Student: The target is a cupin from Pseudomonadota: MVGPSQFFTGDVRIDPVWPADSGISASGSFVTFEPGARSAWHTHPAGQQLVVTSGVGLTQQWGGLIQEVRPGDVVWCPPGIKHWHGAAPTTSMTHLAVTATAEGKNVHWLEKVTDEQYSGPRAK

The starting binder is a nanobody: QLQLVESGGGLVQAGGSMRLSCAASRNIDNVLMGWHRQAPGKQRELVAWIFFSLTIIADSVKGRFTISRDNTKNTVYLQMNSLKVEDTAVYYCAAQPVGARGPYWGQGTQVTVSS

Predicted complex (target, then binder):
């Protein structure tokens, strides 16, 4: 399915694999970001794990530096921490997102990531 | 085409242990691999997933089952400990490549837990 433009910048595809109600209190989806695409800022009330499968990704927690992520990297997004993730400017990125659910909710969407934020300073 | 062959099922006493294997016909390093099971008269249910270093275990078997893989053999394992009669089912290996419509399934292996 296509990532809604309300919550994503650029072209994003979401391929669900399992729902949160399949005997696990977390859902799993593959998410593909085309170059330059990214999520809005958001939080996960019960956290999220990302596993990069291909391409070059970017992720940032609020107040931190942008981290570059590559295939095989696992990213932990702690509960309640505002963050975003997406593809690098020149390369698509796909990751598995395992998103835990608390009280029927797994995400709280916030503002979009501006071009200035997306191009901000990167770690090392 | 990805082919999957399960093995290791059979009859086991309650409280016992058993290890299932799933051999894939090609490299699975970048494939979400897992196990599902189907008890008689029930819907197939998720048991576990593994992808790179990430493992996901269903709540009903957490603490008793573990999933692992051997990349040199393109094989995924399900270690089942402290088996209960309710674990009786056909166990299916699943492979979910990125962008595929649905998982590839093995033929299944029967696990029967006797009291």
């Amino acid at each position: 399915m296509v990532g809604p433009s309300q919550f994503f910048t650029g072209d994003v595809r979401i391929d669900p694999v399992w729902p949160a109600d399949s005997g696990i209190s977390a859902s799993g989806s593959f998410v593909t970001f085309e170059p330059g695409a990214r999520s809005a800022w958001h939080t996960h009330p019960a956290g999220q794990q990302l596993v990069v499968t291909s391409g070059v990704g970017l992720t940032q927690q609020w107040g931190g530096l942008i981290q570059e992520v590559r295939p095989g990297d696992v990213v932990w997004c702690p509960p309640g921490i505002k963050h975003w993730h997406g593809a690098a400017p020149t390369t698509s990125m796909t990751h598995l997102a395992v998103t835990a659910t608390a009280e029927g909710k797994n995400v709280h969407w916030l503002e979009k990531v501006t071009d200035e934020q997306y191009s901000g300073p990167r770690a090392k | 085409q990805l082919q999957l062959v399960e093995s290791g099922g059979g009859l086991v006493q309650a409280g016992g242990s058993m290890r299932l294997s799933c051999a894939a016909s090609r490299n699975i390093d970048n494939v979400l691999m897992g196990w599902h099971r189907q008890a008689p008269g029930k819907q197939r249910e998720l048991v576990a997933w593994i992808f790179f270093s990430l493992t996901i275990i269903a709540d009903s078997v957490k603490g008793r089952f573990t999933i692992s893989r051997d990349n040199t053999k393109n094989t995924v394992y399900l270690q089942m400990n402290s088996l209960k009669v309710e674990d009786t089912a056909v166990y299916y290996c699943a492979a979910q490549p990125v962008g595929a419509r649905g998982p590839y399934w093995g033929q299944g292996t029967q696990v029967t837990v006797s009291s």

Where do they meet?

Tutor: On a largely hydrophobic set of target strands carrying V17, W18, F30, V51 and L96, beside a loop with G23 and I24. The binder's CDR2 supplies most contacts, helped by CDR1, CDR3 and the framework. Numbering is sequential along each chain, without an antibody scheme. All structures and outcomes here are computed predictions, plausible but unconfirmed by measurement. Each round starts from the baseline, the best design so far.

Student: What does F52->M in CDR2 do?

Tutor: It comes out far behind in the prediction. F52 rests against target V51 and G72, and with methionine no reliable binding arrangement emerges. A flexible chain may be a poor replacement for the flat ring.

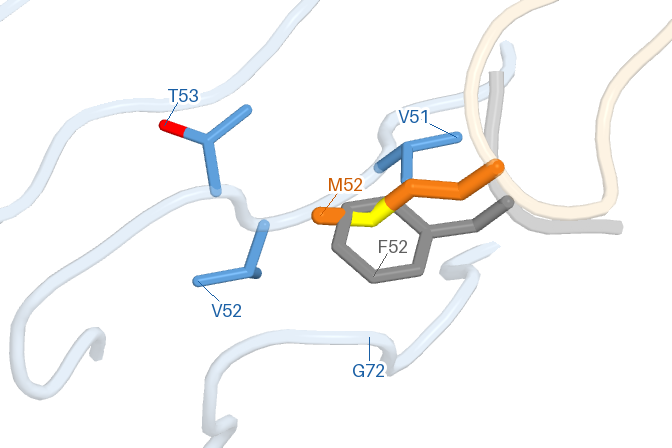
F52->M near target V51, T53 and G72, with the old side chain gray, the new one orange and target residues blue. Throughout, dashed lines are the polar contacts of just the one model drawn; the discussion ignores those that don't recur across predictions.

Student: And A58I's position in CDR2, with the substitution A58->I?

Tutor: That is predicted to be advantageous and becomes the baseline. Alanine only grazes target G23 and I24, whereas isoleucine settles against G23, probably thanks to its longer reach. Elsewhere, binder L54 gains target Q49, while binder L46 loses target I24.

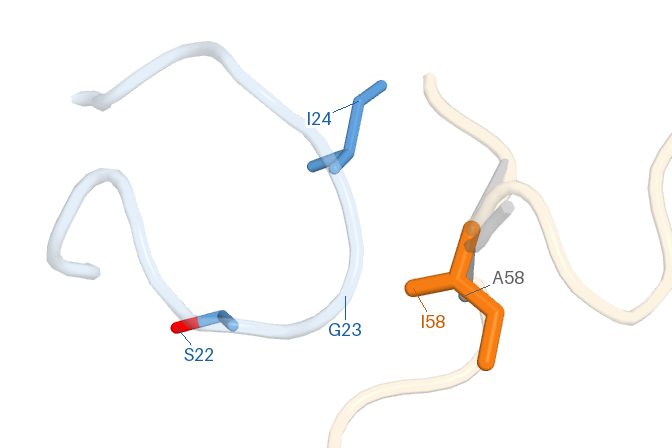
A58->I beside target S22, G23 and I24.

Student: What about F52->Q?

Tutor: It is predicted to be very damaging. The ring's contact with target V51 and G72 gives way to an uncertain placement of the binder. A polar amide presumably suits this patch poorly.

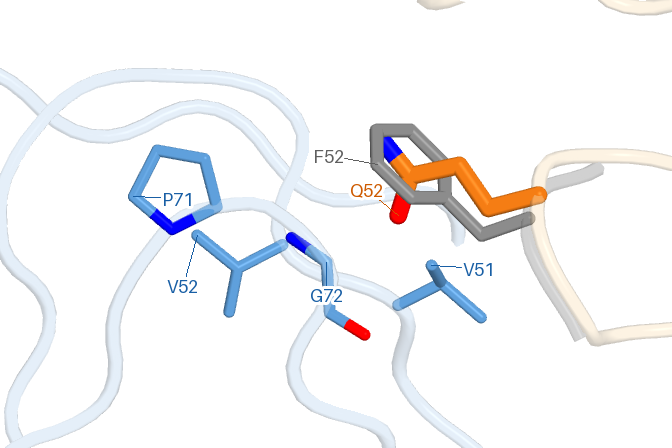
F52->Q, overlaid on the earlier pose, near target V51, P71 and G72.

Student: Suppose L54->D and I58->M come together in CDR2.

Tutor: The pair falls far behind. L54 lies against target Q49, V51 and V98, and I58 against target G23, but the variant has no dependable pose. Burying aspartate's charge beside valines is a plausible cause, though neither substitution is tested alone.

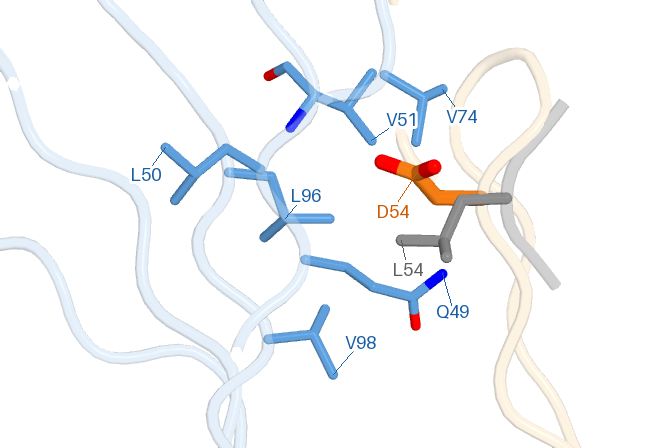
L54->D, overlaid on the earlier pose, among target Q49, V51 and V98.

Student: How does L32->W in CDR1 fare?

Tutor: The prediction puts it far behind. Leucine fits against target V17 and F30, while tryptophan leaves the complex unresolved. Its large indole may not fit the available space.

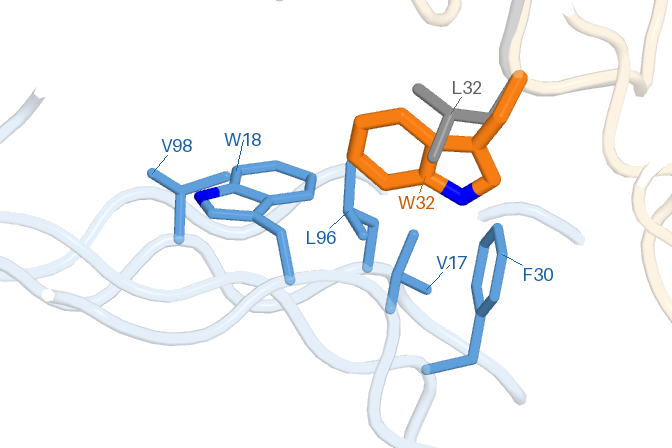
L32->W, overlaid on the earlier pose, near target V17, F30 and L96.

Student: And L32->Y?

Tutor: Also very damaging in the prediction. No clear arrangement replaces leucine's packing with target V17 and F30, suggesting that this spot prefers a compact, nonpolar side chain.

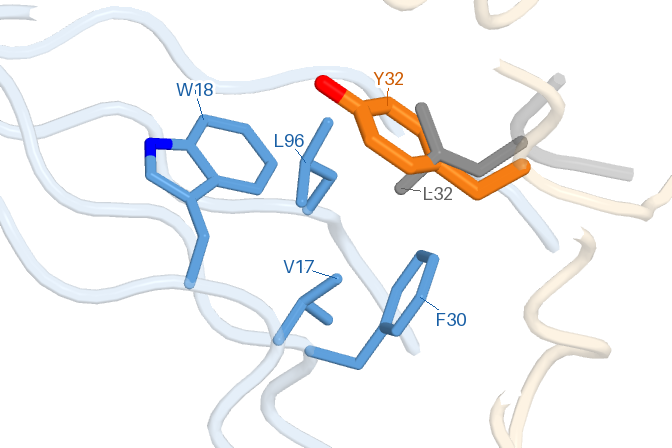
L32->Y near target V17, W18, F30 and L96.

Student: What happens with N30->L in CDR1?

Tutor: It comes out far behind. N30 hydrogen-bonds to the backbone of target T53 in the starting design, but only brushes that residue in the baseline. With leucine the pose is uncertain. This edge may favor a small polar residue, though so light a contact hardly explains the size of the loss.

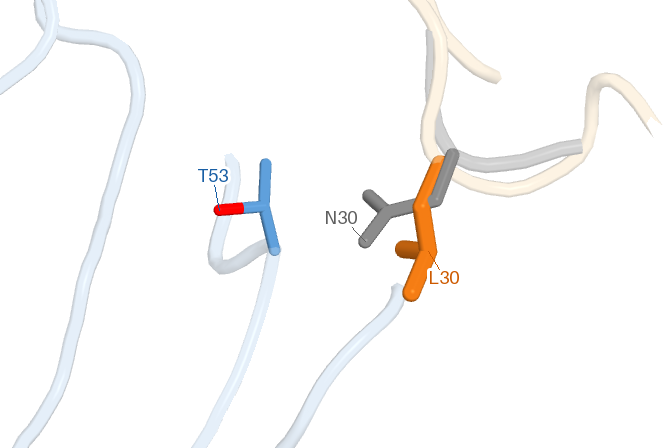
N30->L beside target T53.

Student: What about N30->S with F51->L in CDR2?

Tutor: Together they come out ahead, and both enter the baseline. Serine still only brushes target T53. L51 keeps the ring's contacts with target V51, T53 and L96 but gives up target F30, and binder V98 loses target T53. Leucine may fit more comfortably, but the contacts show no obvious gain, and neither substitution can be credited separately.

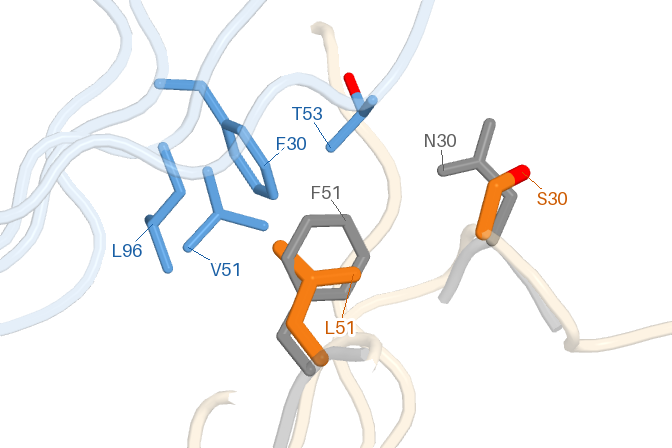
F51->L and N30->S with target F30, V51, T53 and L96.

Student: How about W49->V in CDR2?

Tutor: It is predicted to be damaging. Tryptophan spans target V17 and W18, whereas valine reaches only W18. The broad indole seems useful for covering these hydrophobic neighbors together.

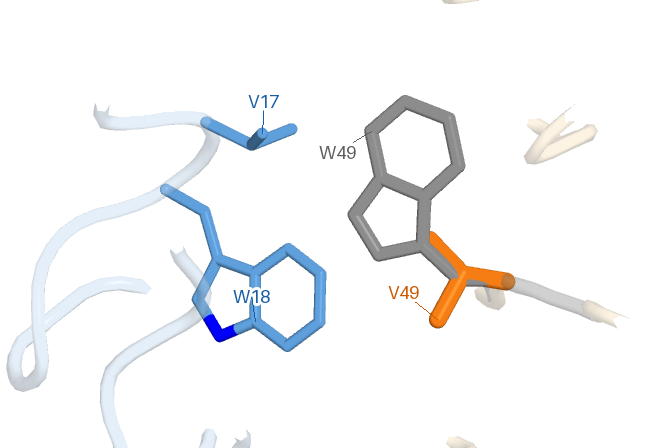
W49->V beside target V17 and W18.

Student: And F52->V?

Tutor: This round ends far behind the baseline. F52 now touches target T53 as well as V51 and G72. Valine keeps V51 and G72 but loses T53, while binder L54 picks up target V98. Being hydrophobic is apparently not enough here without the ring's breadth.

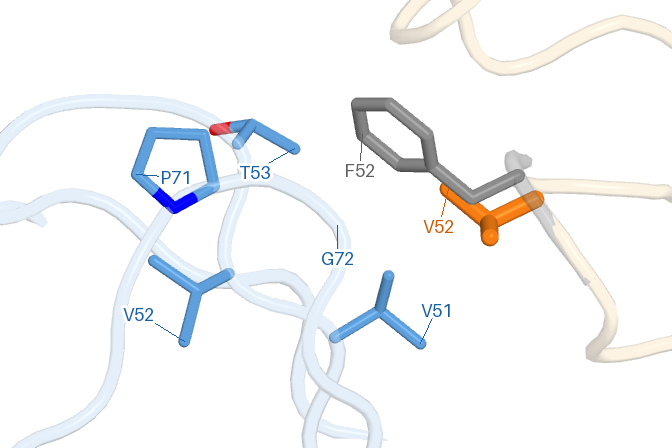
F52->V near target V51, T53 and G72.

Student: What if W49->K accompanies F52->Q?

Tutor: The combination is predicted to be very damaging. K49 keeps target W18 but loses V17, and Q52 keeps target V51 and G72 but loses T53. Binder L32 also parts from target V17 and L96, and binder L51 from target T53. Replacing both aromatics with polar chains seems to loosen the surrounding packing.

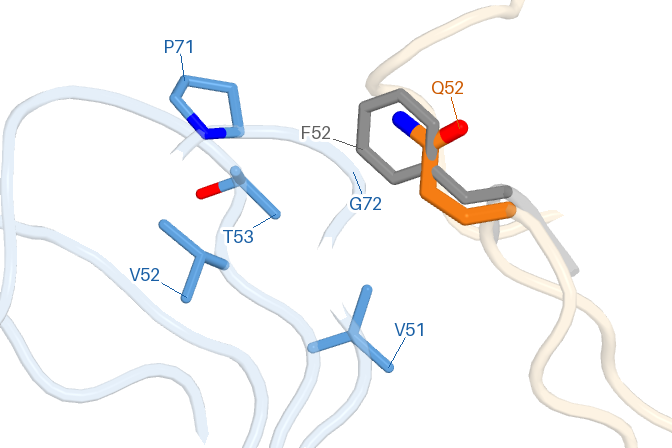
F52->Q near target V51, T53 and G72.

Student: And F52->L with V98->I in the binder's CDR3?

Tutor: That pair comes out behind. L52 retains target V51 but loses T53 and G72. I98 adds target T53 to valine's contacts with target F30 and T94. Meanwhile binder L51 gains target F30, and binder L32 loses target L96. The missing ring is the likelier cause, given the other substitutions there, but the effects are not separated.

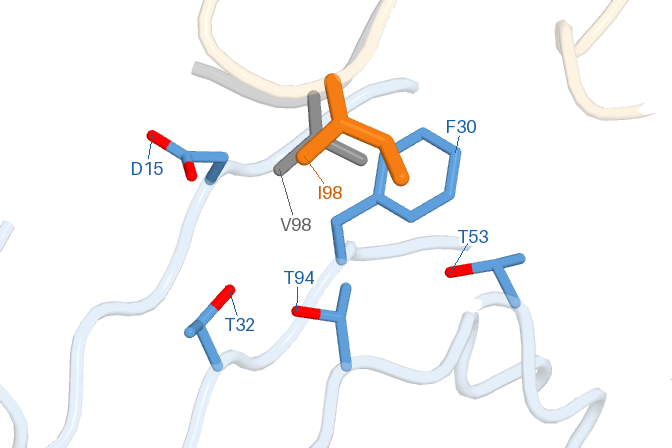
Binder V98->I near target F30, T53 and T94.

Student: What does L32->E do?

Tutor: It drops far behind in the prediction. The baseline's leucine nestles among target V17, F30 and L96, and glutamate yields no trustworthy pose. A carboxylate would probably pay heavily for leaving water to sit among those nonpolar groups.

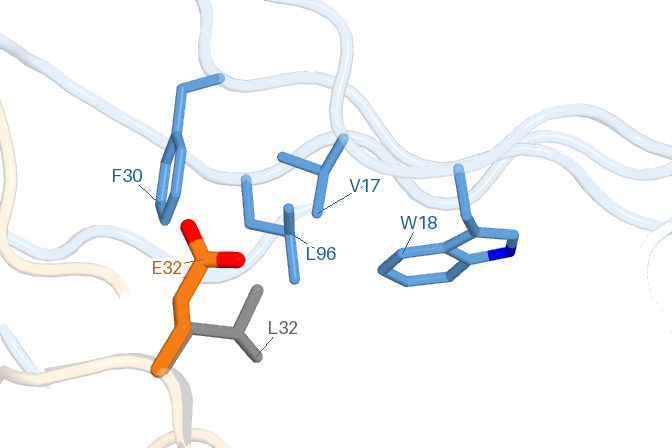
L32->E, overlaid on the earlier pose, among target V17, F30 and L96.

Student: How does I58->L compare?

Tutor: It is predicted to be tolerated, finishing about level, so the baseline keeps I58. Either isomer lies against target G23. Binder L46, L54 and D59 gain packing with target I24, V98 and G23 respectively, while binder L32 loses target V17. These shifts bring no evident net benefit.

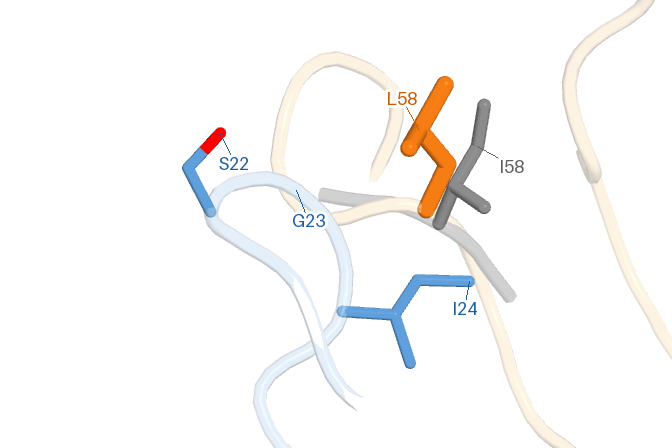
I58->L beside target S22, G23 and I24.

Student: What about S30->Q with I56->F in CDR2?

Tutor: They come out far behind. S30 skims target T53 and I56 sits against target W18 and I24, but the variant cannot be placed with confidence. Both side chains grow, so crowding at either position could be responsible.

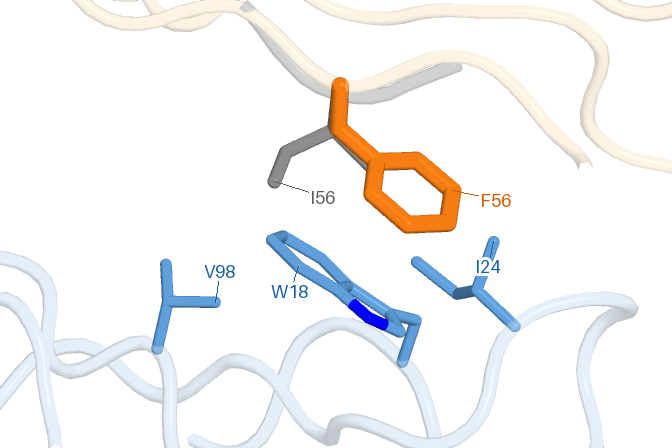
I56->F, overlaid on the earlier pose, near target W18, I24 and V98.

Student: And A100->E in CDR3?

Tutor: The prediction is essentially unchanged, and A100 stays. Alanine makes only glancing contact with target R13 and D15, and glutamate makes no lasting contact, so no stable salt bridge to R13 appears. The charge probably remains in water.

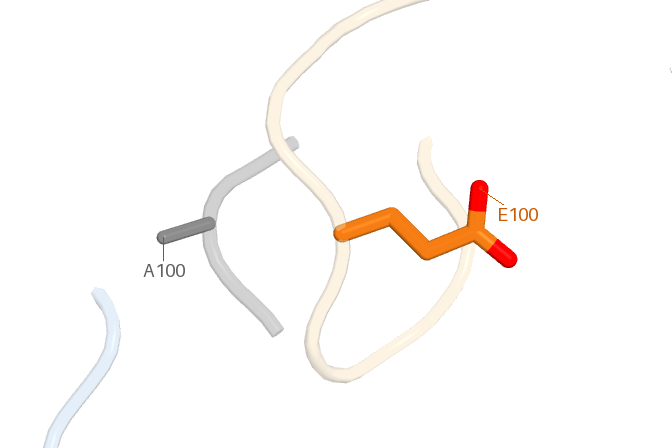
A100->E, with the old binder overlaid on the new pose and no target residue close enough to draw.

Student: What does G99->T in CDR3 do?

Tutor: It is predicted to be very damaging. Glycine lightly touches target R13 and D15, threonine grazes only D15, and binder L32 loses target L96. These modest changes explain little. The loop may need a backbone shape that glycine adopts more readily.

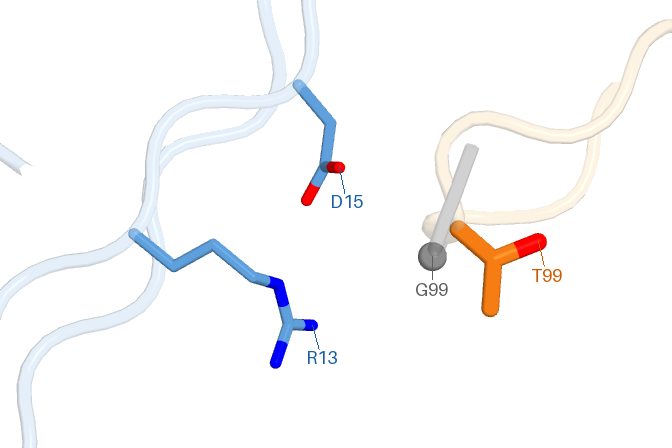
G99->T beside target R13 and D15.

Student: Which design is best overall?

Tutor: The one carrying A58->I, N30->S and F51->L, which comes out far ahead of the start and has a confidently predicted interface: QLQLVESGGGLVQAGGSMRLSCAASRNIDSVLMGWHRQAPGKQRELVAWILFSLTIIIDSVKGRFTISRDNTKNTVYLQMNSLKVEDTAVYYCAAQPVGARGPYWGQGTQVTVSS

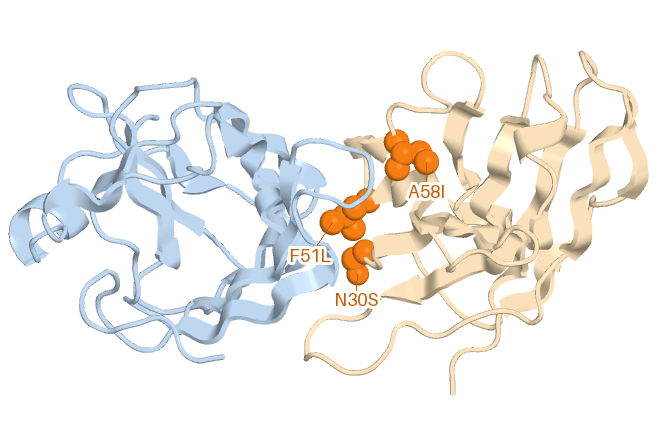
The final complex, with the target pale blue, the binder pale orange and the side chains changed from the start as orange spheres.

Student: So what does this target want from a binder?

Tutor: The predictions favor a closely fitted hydrophobic surface. Aromatics suit binder position 49, over target V17 and W18, and position 52, over target V51, T53 and G72. Leucines suit binder position 32, among target V17, F30 and L96, and positions 51 and 54, beside target V51. In CDR3, binder Q96 covers target V17, and binder V98 covers target F30 and T94.

Toward the target's loop, binder I56 meets W18 and I24, isoleucine or leucine at binder 58 meets G23, and the backbone of binder D59 hydrogen-bonds to that glycine's backbone. The predictions also favor a small polar residue at binder 30 and glycine at 99, while 100 tolerates a charge. They argue against removing the binder's ring at 49 or 52, forcing a large aromatic into 32, or placing charge within the hydrophobic patch.